# Shaping a helical minibinder against a RimJ/RimL acetyltransferase

The starting design is a 68-residue minibinder that lays two helices against a mostly helical patch of its target, a RimJ/RimL family protein N-acetyltransferase from Bacteroidota. Every structure here is a model, and every effect on binding is computed rather than measured.

Target sequence: MSVSHQLRTTRLLLAPLRVEDIPKIVEYAGNENVSRYTLNIPHPYQEKDAIYWLNLAHQGRESGEKYIFSIRDGETEAFMGGIGLHVNKAFSHAELGYWIAEPFWNKGFVSEAAAAIIRFGFEELDLRRVAAHYVAVNGASGKVMANAGMQKEGVLRQHMFRNGAYHDVVYYGILREEL

Starting binder: MTEAERALKRFEIENERQLDKLDAYYRARKEENGEPVDEEEIREYREVFNEASADRRQRLEEEAEEEQ

Here is the predicted structure of the unmutated complex.
Amino acid sequence: MSVSHQLRTTRLLLAPLRVEDIPKIVEYAGNENVSRYTLNIPHPYQEKDAIYWLNLAHQGRESGEKYIFSIRDGETEAFMGGIGLHVNKAFSHAELGYWIAEPFWNKGFVSEAAAAIIRFGFEELDLRRVAAHYVAVNGASGKVMANAGMQKEGVLRQHMFRNGAYHDVVYYGILREEL
Amino acid sequence: MTEAERALKRFEIENERQLDKLDAYYRARKEENGEPVDEEEIREYREVFNEASADRRQRLEEEAEEEQ
Repeated sequence: MSVSHQLRTTRLLLAPLRVEDIPKIVEYAGNENVSRYTLNIPHPYQEKDAIYWLNLAHQGRESGEKYIFSIRDGETEAFMGGIGLHVNKAFSHAELGYWIAEPFWNKGFVSEAAAAIIRFGFEELDLRRVAAHYVAVNGASGKVMANAGMQKEGVLRQHMFRNGAYHDVVYYGILREEL
Repeated sequence: MTEAERALKRFEIENERQLDKLDAYYRARKEENGEPVDEEEIREYREVFNEASADRRQRLEEEAEEEQ
């Protein structure tokens, strides 16, 4: 037994995705405000997309290449979103990705979840570095990353094409010794 | 059987167990909602599920072939 299946924070439970989450995933990820600038959420979001994501998360954990958790209320366990580490084993670093449903925005939940999963990555996965990136118009993601203890590392100009336009991409990172 | 062949076999057993959970969830939800089971819909869902497994299956198959 080498890695935790669940992480707890002050307000949250981070746990593997459950088949019972499928209806809420579809409802929440189907909100275009959630998917507009979130890089890997298709629109329109269909039940088959949730099924794909659920098994991708399972397979990634089995292979050690992805550690994807549902973000849940710590008391009720109600589904709120997802957060994960996409691991590069050869270089011992990972990319952090997340989304959270619109009713739960601006409450510090994602920063709280990110801090926990970063600690998990350093302590249990023996990572050296965790990175994250977002399209520059999504300033809320920068606050999340900074509040989780990550440092801004740069801007890649016109690095990504989405919604009919090219976007600057902002990178954040945190090193093991900075935790 | 080689270790790579055993790993592939373990993968296929686990993948089928996960597909059975999906199938059971789908059918229970249809029953709770009073809706008929659409057999073509669940076949499509199983195909999507397997699509998420495809990269890992391919790697395990290649490893099993290399050890022969």

On the binder's first helix, Glu14 and Gln18 meet the target's His58, Leu22 rests on the target's Ile51, and Tyr25 covers the target's Val19, Glu20, Ile22 and Pro23. The binder's second helix follows the target from Glu47 to Glu65, with a salt bridge near each end of the patch. Each variant makes one mutation in the incumbent, the best design so far, and is compared with it.

## 1. What does an acid do at position 22?

Mutating the binder's leucine 22 to glutamate brings a large predicted loss. Leucine packs against the target's Ile51, whereas glutamate gives up that contact and touches Val19 instead. Both target residues are hydrophobic, so the charge probably sheds water without finding a partner to compensate. The starting design remains the incumbent.

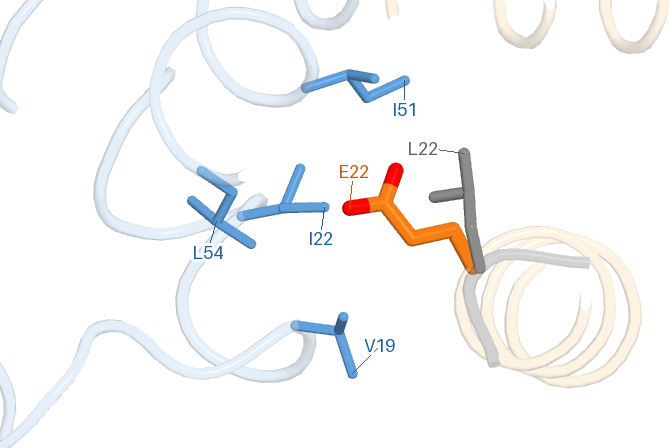
Leucine 22 to glutamate, with the old side chain in gray, the new one in orange, and the target's Val19, Ile22, Ile51 and Leu54 in blue. Only one of the repeated predictions is pictured each time, with dashes for its possible hydrogen bonds; the text counts only contacts that most of the models share.

## 2. What happens without the hydroxyl at position 53?

With serine 53 changed to alanine, predicted affinity is higher. The serine, on the binder's second helix, hydrogen bonds to the target's Asn55 and Gln59; alanine keeps only the packing against Gln59. Those bonds may barely repay the cost of taking a hydroxyl out of water, and alanine is also the better helix former. This variant becomes the incumbent.

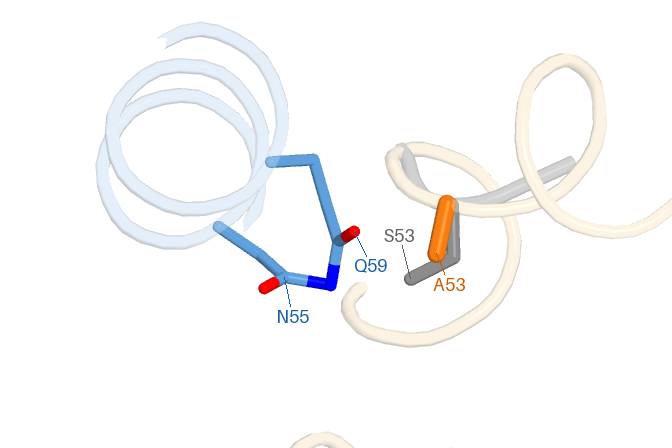
Serine 53 to alanine, beside the target's Asn55 and Gln59.

## 3. How does a flexible chain compare with the ring at position 49?

Phenylalanine 49 to methionine is computed to be favorable. Like the ring, methionine packs against the target's Ile51 and Asn55 and keeps a backbone hydrogen bond to Asn55. Elsewhere, the binder's Val48 now reaches the target's Ile51, and its Arg56 reaches the target's Ser63, which suggests that a slimmer side chain lets the second helix settle more comfortably. The mutation is carried forward alongside Ala53.

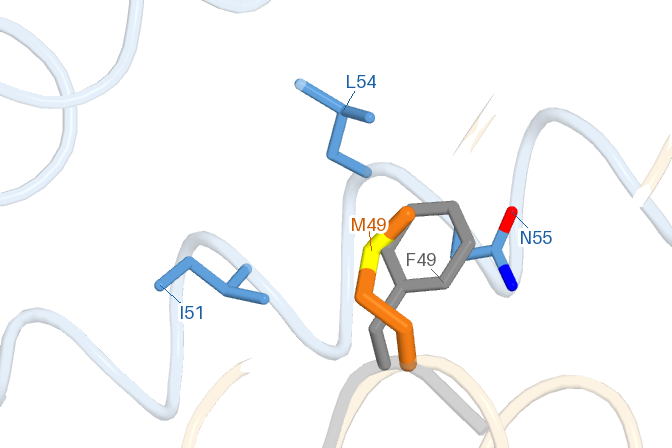
Phenylalanine 49 to methionine, with the target's Ile51, Leu54 and Asn55.

## 4. How does lysine fare at position 52?

Changing the binder's alanine 52 to lysine causes a large predicted loss, and the incumbent stays. Alanine's methyl group nestles among the target's Tyr52, Asn55 and Leu56. With lysine the complex has no reliable modelled arrangement, so new contacts cannot be read. The likely problem is a long, charged side chain where the helices approach closely.

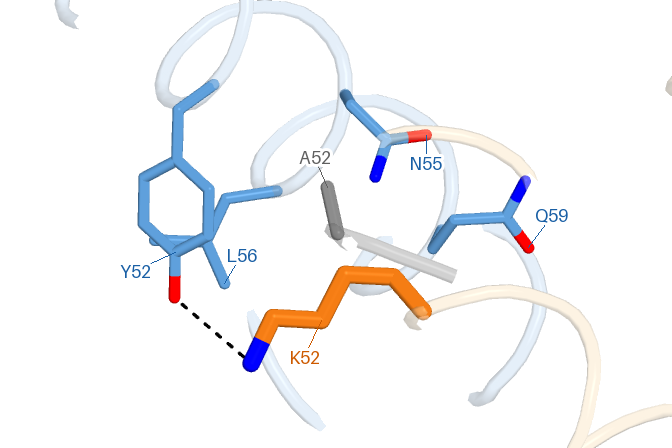
Alanine 52 to lysine, with the target's Tyr52, Asn55, Leu56 and Gln59.

## 5. What does arginine do at position 25?

Predicted affinity is far lower when tyrosine 25 becomes arginine. In the incumbent, this first-helix ring lies across the target's Val19, Glu20 and Ile22. Arginine might in principle pair with the glutamate, but the model cannot place this variant with confidence. A flexible, charged chain is probably a poor cover for such a largely nonpolar patch, and tyrosine is kept.

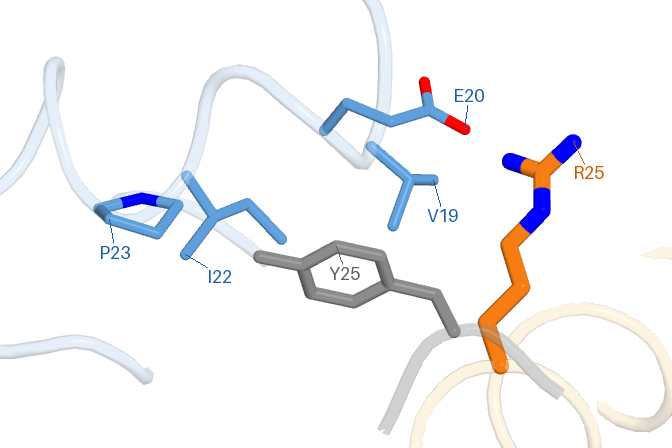
Tyrosine 25 to arginine, near the target's Val19, Glu20, Ile22 and Pro23.

## 6. What about a shorter, acidic residue at position 18?

Glutamine 18 to aspartate is computed to be strongly unfavorable. Glutamine packs against the target's His58, while aspartate hydrogen bonds to it. Meanwhile the binder's Glu14 loses its own bond to His58, and its Tyr25 loses touch with the target's Glu20. The new bond may simply displace an existing one, at the price of lost packing and a residue that suits helices poorly. Glutamine stays.

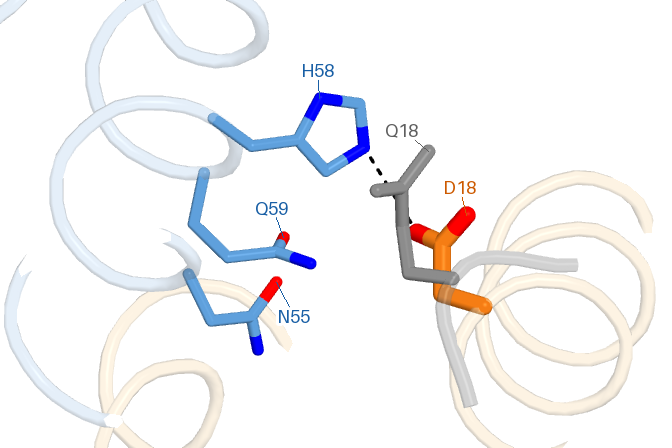
Glutamine 18 to aspartate, with the target's Asn55, His58 and Gln59.

## 7. How does a short, branched side chain fare at position 49?

A predicted gain follows from methionine 49 to valine. Valine still packs against the target's Asn55, but gives up the Ile51 contact and the backbone hydrogen bond. On the binder's first helix, Gln18 gains a hydrogen bond to the target's Asn55 and Tyr25 gains one to Glu47, while light contacts with the target's Glu20 and Ser63 disappear. A compact nonpolar residue may let the helices seat better overall, though the contacts alone do not settle the cause. The incumbent now carries Val49 and Ala53.

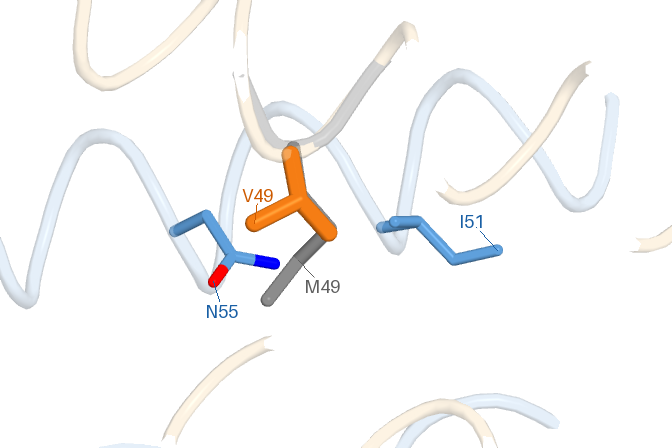
Methionine 49 to valine, beside the target's Ile51 and Asn55.

## 8. Does the charge at position 9 matter?

Lysine 9 to glutamine leaves predicted affinity essentially unchanged, so it is not adopted. Neither side chain, early in the binder's first helix, makes lasting contact with the target. The bond between the binder's Gln18 and the target's Asn55 disappears here at no evident cost, a reason not to give that bond much credit.

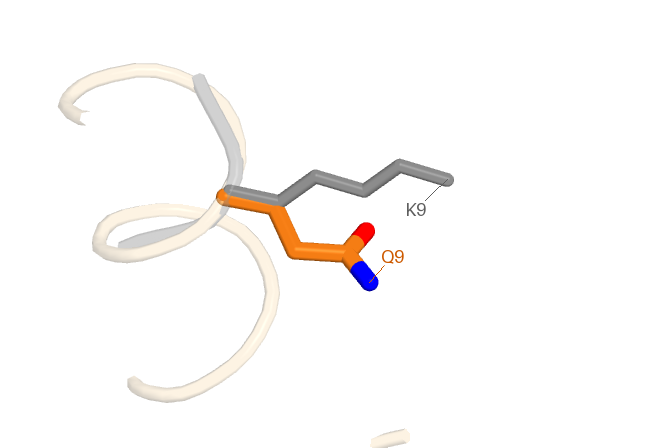
Lysine 9 to glutamine, with no target residue near enough to show.

## 9. What does an aromatic ring do at position 29?

Replacing arginine 29 with tyrosine gives a predicted loss. Arginine forms a salt bridge with the target's Glu47; tyrosine packs against the target's Pro23 instead. The binder's Tyr25 regains contact with Glu20 but loses its bond to Glu47, and the binder's Glu44 and Gln18 lose their links to the target's Lys48 and Asn55. Arginine may be especially useful because the binder's Glu41 also lies near Glu47, and a positive charge could offset that repulsion. The incumbent holds.

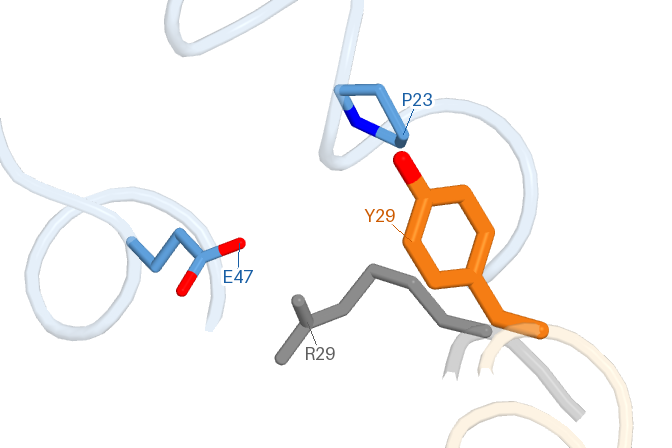
Arginine 29 to tyrosine, with the target's Pro23 and Glu47.

## 10. Are arginine and lysine equivalent at position 59?

The binder's arginine 59 to lysine is computed to be about neutral. Arginine forms a salt bridge with Glu65 in a target loop, whereas lysine finds no consistent partner, and the binder's Gln18 again lets go of the target's Asn55. A bridge at the rim, competing with water, plausibly contributes little. With nothing gained, arginine remains.

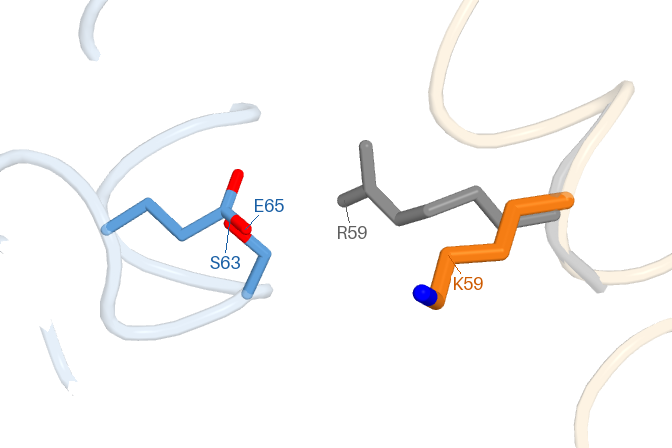
Arginine 59 to lysine, near the target's Ser63 and Glu65.

## 11. How does a small polar residue fare at position 49?

Predicted affinity is much lower with valine 49 changed to asparagine. The new side chain keeps the packing against the target's Asn55 and adds a hydrogen bond, while the binder's Gln18 loses its bond there. The binder's Phe11 also gains contact with the target's Gln59, and its Glu44 and Val48 pack against the target's Lys48, so the contacts do not explain the loss. Since phenylalanine, methionine and valine all do better, the position probably needs nonpolar character as well as modest size. Valine is retained.

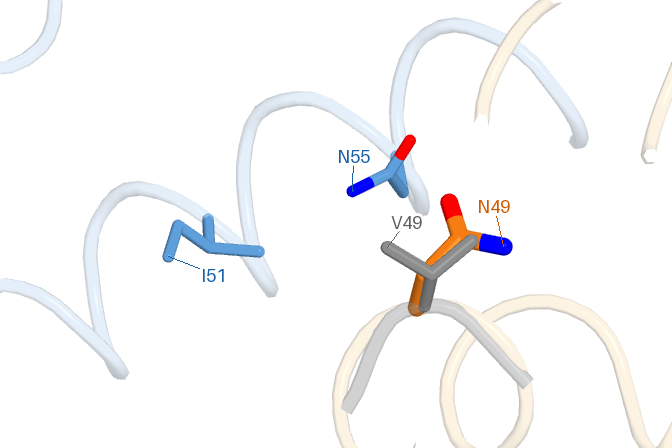
Valine 49 to asparagine, beside the target's Ile51 and Asn55.

## 12. What does a hydrophobic residue do at position 56?

Turning the binder's arginine 56 into leucine is computed to be unfavorable. Arginine hydrogen bonds to the target's Gln59 and lies against Glu62. Leucine touches only the target's Ser63, and the binder's Gln18 again loses its bond to Asn55. This polar, acidic end of the target helix seems better served by a long, positive side chain, so the incumbent is unchanged.

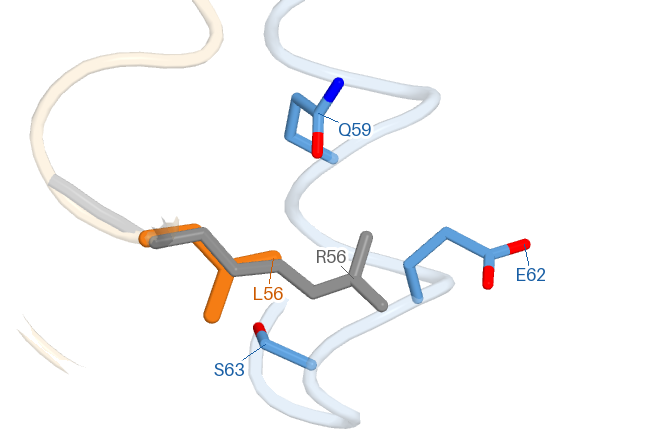
Arginine 56 to leucine, with the target's Gln59, Glu62 and Ser63.

## 13. Does polarity matter at position 51?

There is no appreciable predicted change from the binder's glutamate 51 to leucine. Both residues pack against the target's Tyr52, and the other contacts hold. Glutamate's methylene groups may already supply what the ring needs, leaving leucine little to add. Glutamate stays.

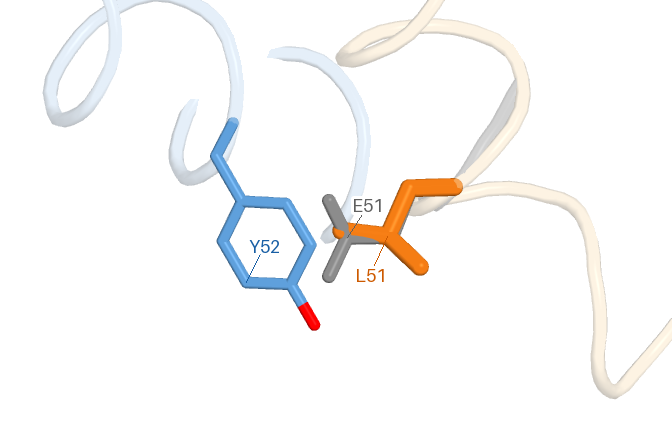
Glutamate 51 to leucine, next to the target's Tyr52.

## 14. What happens without the hydroxyl at position 25?

Predicted affinity holds level when tyrosine 25 becomes phenylalanine. The ring still covers the target's Val19, Ile22 and Pro23, and picks up Glu20 while losing the hydrogen bond to Glu47. Taken with the arginine variant, this suggests that the ring's packing matters more than the hydroxyl. The incumbent keeps its tyrosine.

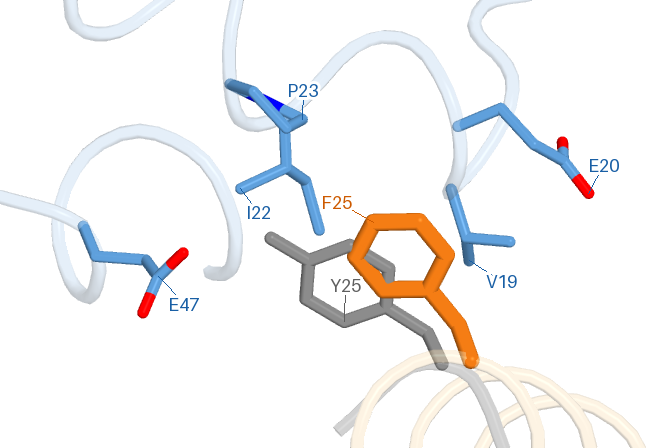
Tyrosine 25 to phenylalanine, with the target's Val19, Glu20, Ile22, Pro23 and Glu47.

## 15. Does branching matter at position 22?

Swapping the binder's leucine 22 for isoleucine makes little computed difference. Either isomer packs against the target's Ile51, and the binder's Lys21 gains a contact with the target's Val19. Given the glutamate result, hydrophobicity appears to count for more here than exact shape. The mutation is not carried forward.

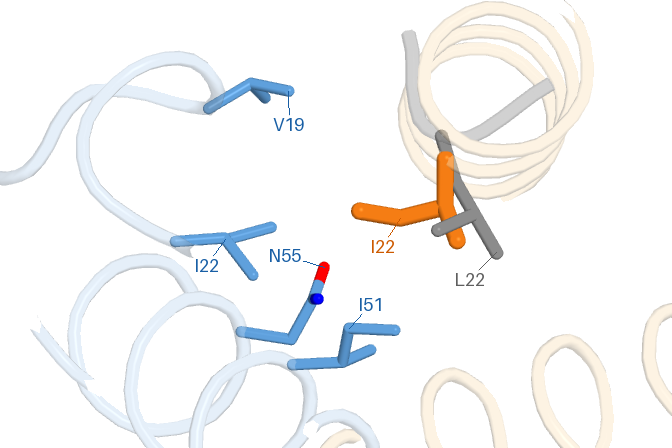
Leucine 22 to isoleucine, with the target's Val19, Ile22, Ile51 and Asn55.

## What this target wants from a binder

The best design is variant 7, which differs from the start by phenylalanine 49 to valine and serine 53 to alanine. Its interface is confidently modelled, and its predicted affinity is far higher than the starting design's.

Final binder: MTEAERALKRFEIENERQLDKLDAYYRARKEENGEPVDEEEIREYREVVNEAAADRRQRLEEEAEEEQ

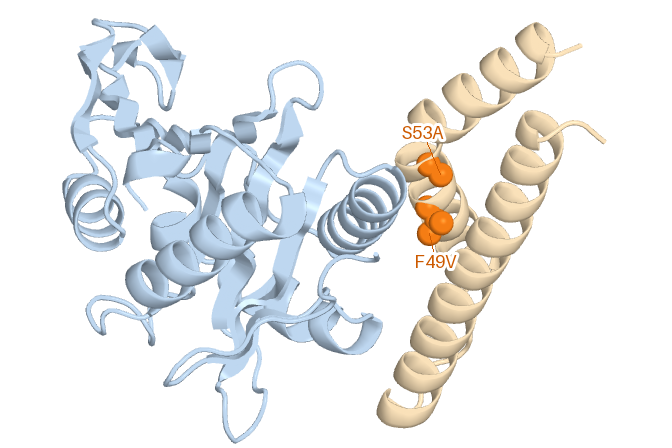
The final complex, with the target in pale blue, the binder in pale orange and the changed side chains as orange spheres.

The predictions favor compact, nonpolar residues where the binder's second helix meets the target's Tyr52, Asn55, Leu56 and Gln59: valine at binder position 49 and alanine at 52 and 53. On the first helix, they favor an aliphatic residue at 22 against the target's Ile51, an aromatic ring at 25 over the target's Val19, Ile22 and Pro23, and glutamine over aspartate at 18, beside the target's His58.

Around this center, they favor arginine at binder position 29, facing the target's Glu47, and at 56, facing the target's Gln59 and Glu62. Binder positions 9, 51 and 59 tolerate the substitutions tried. The changes to avoid, by these predictions, are new charges at binder positions 18, 22, 25 and 52, and a polar side chain at 49, even when the change offers a fresh hydrogen bond.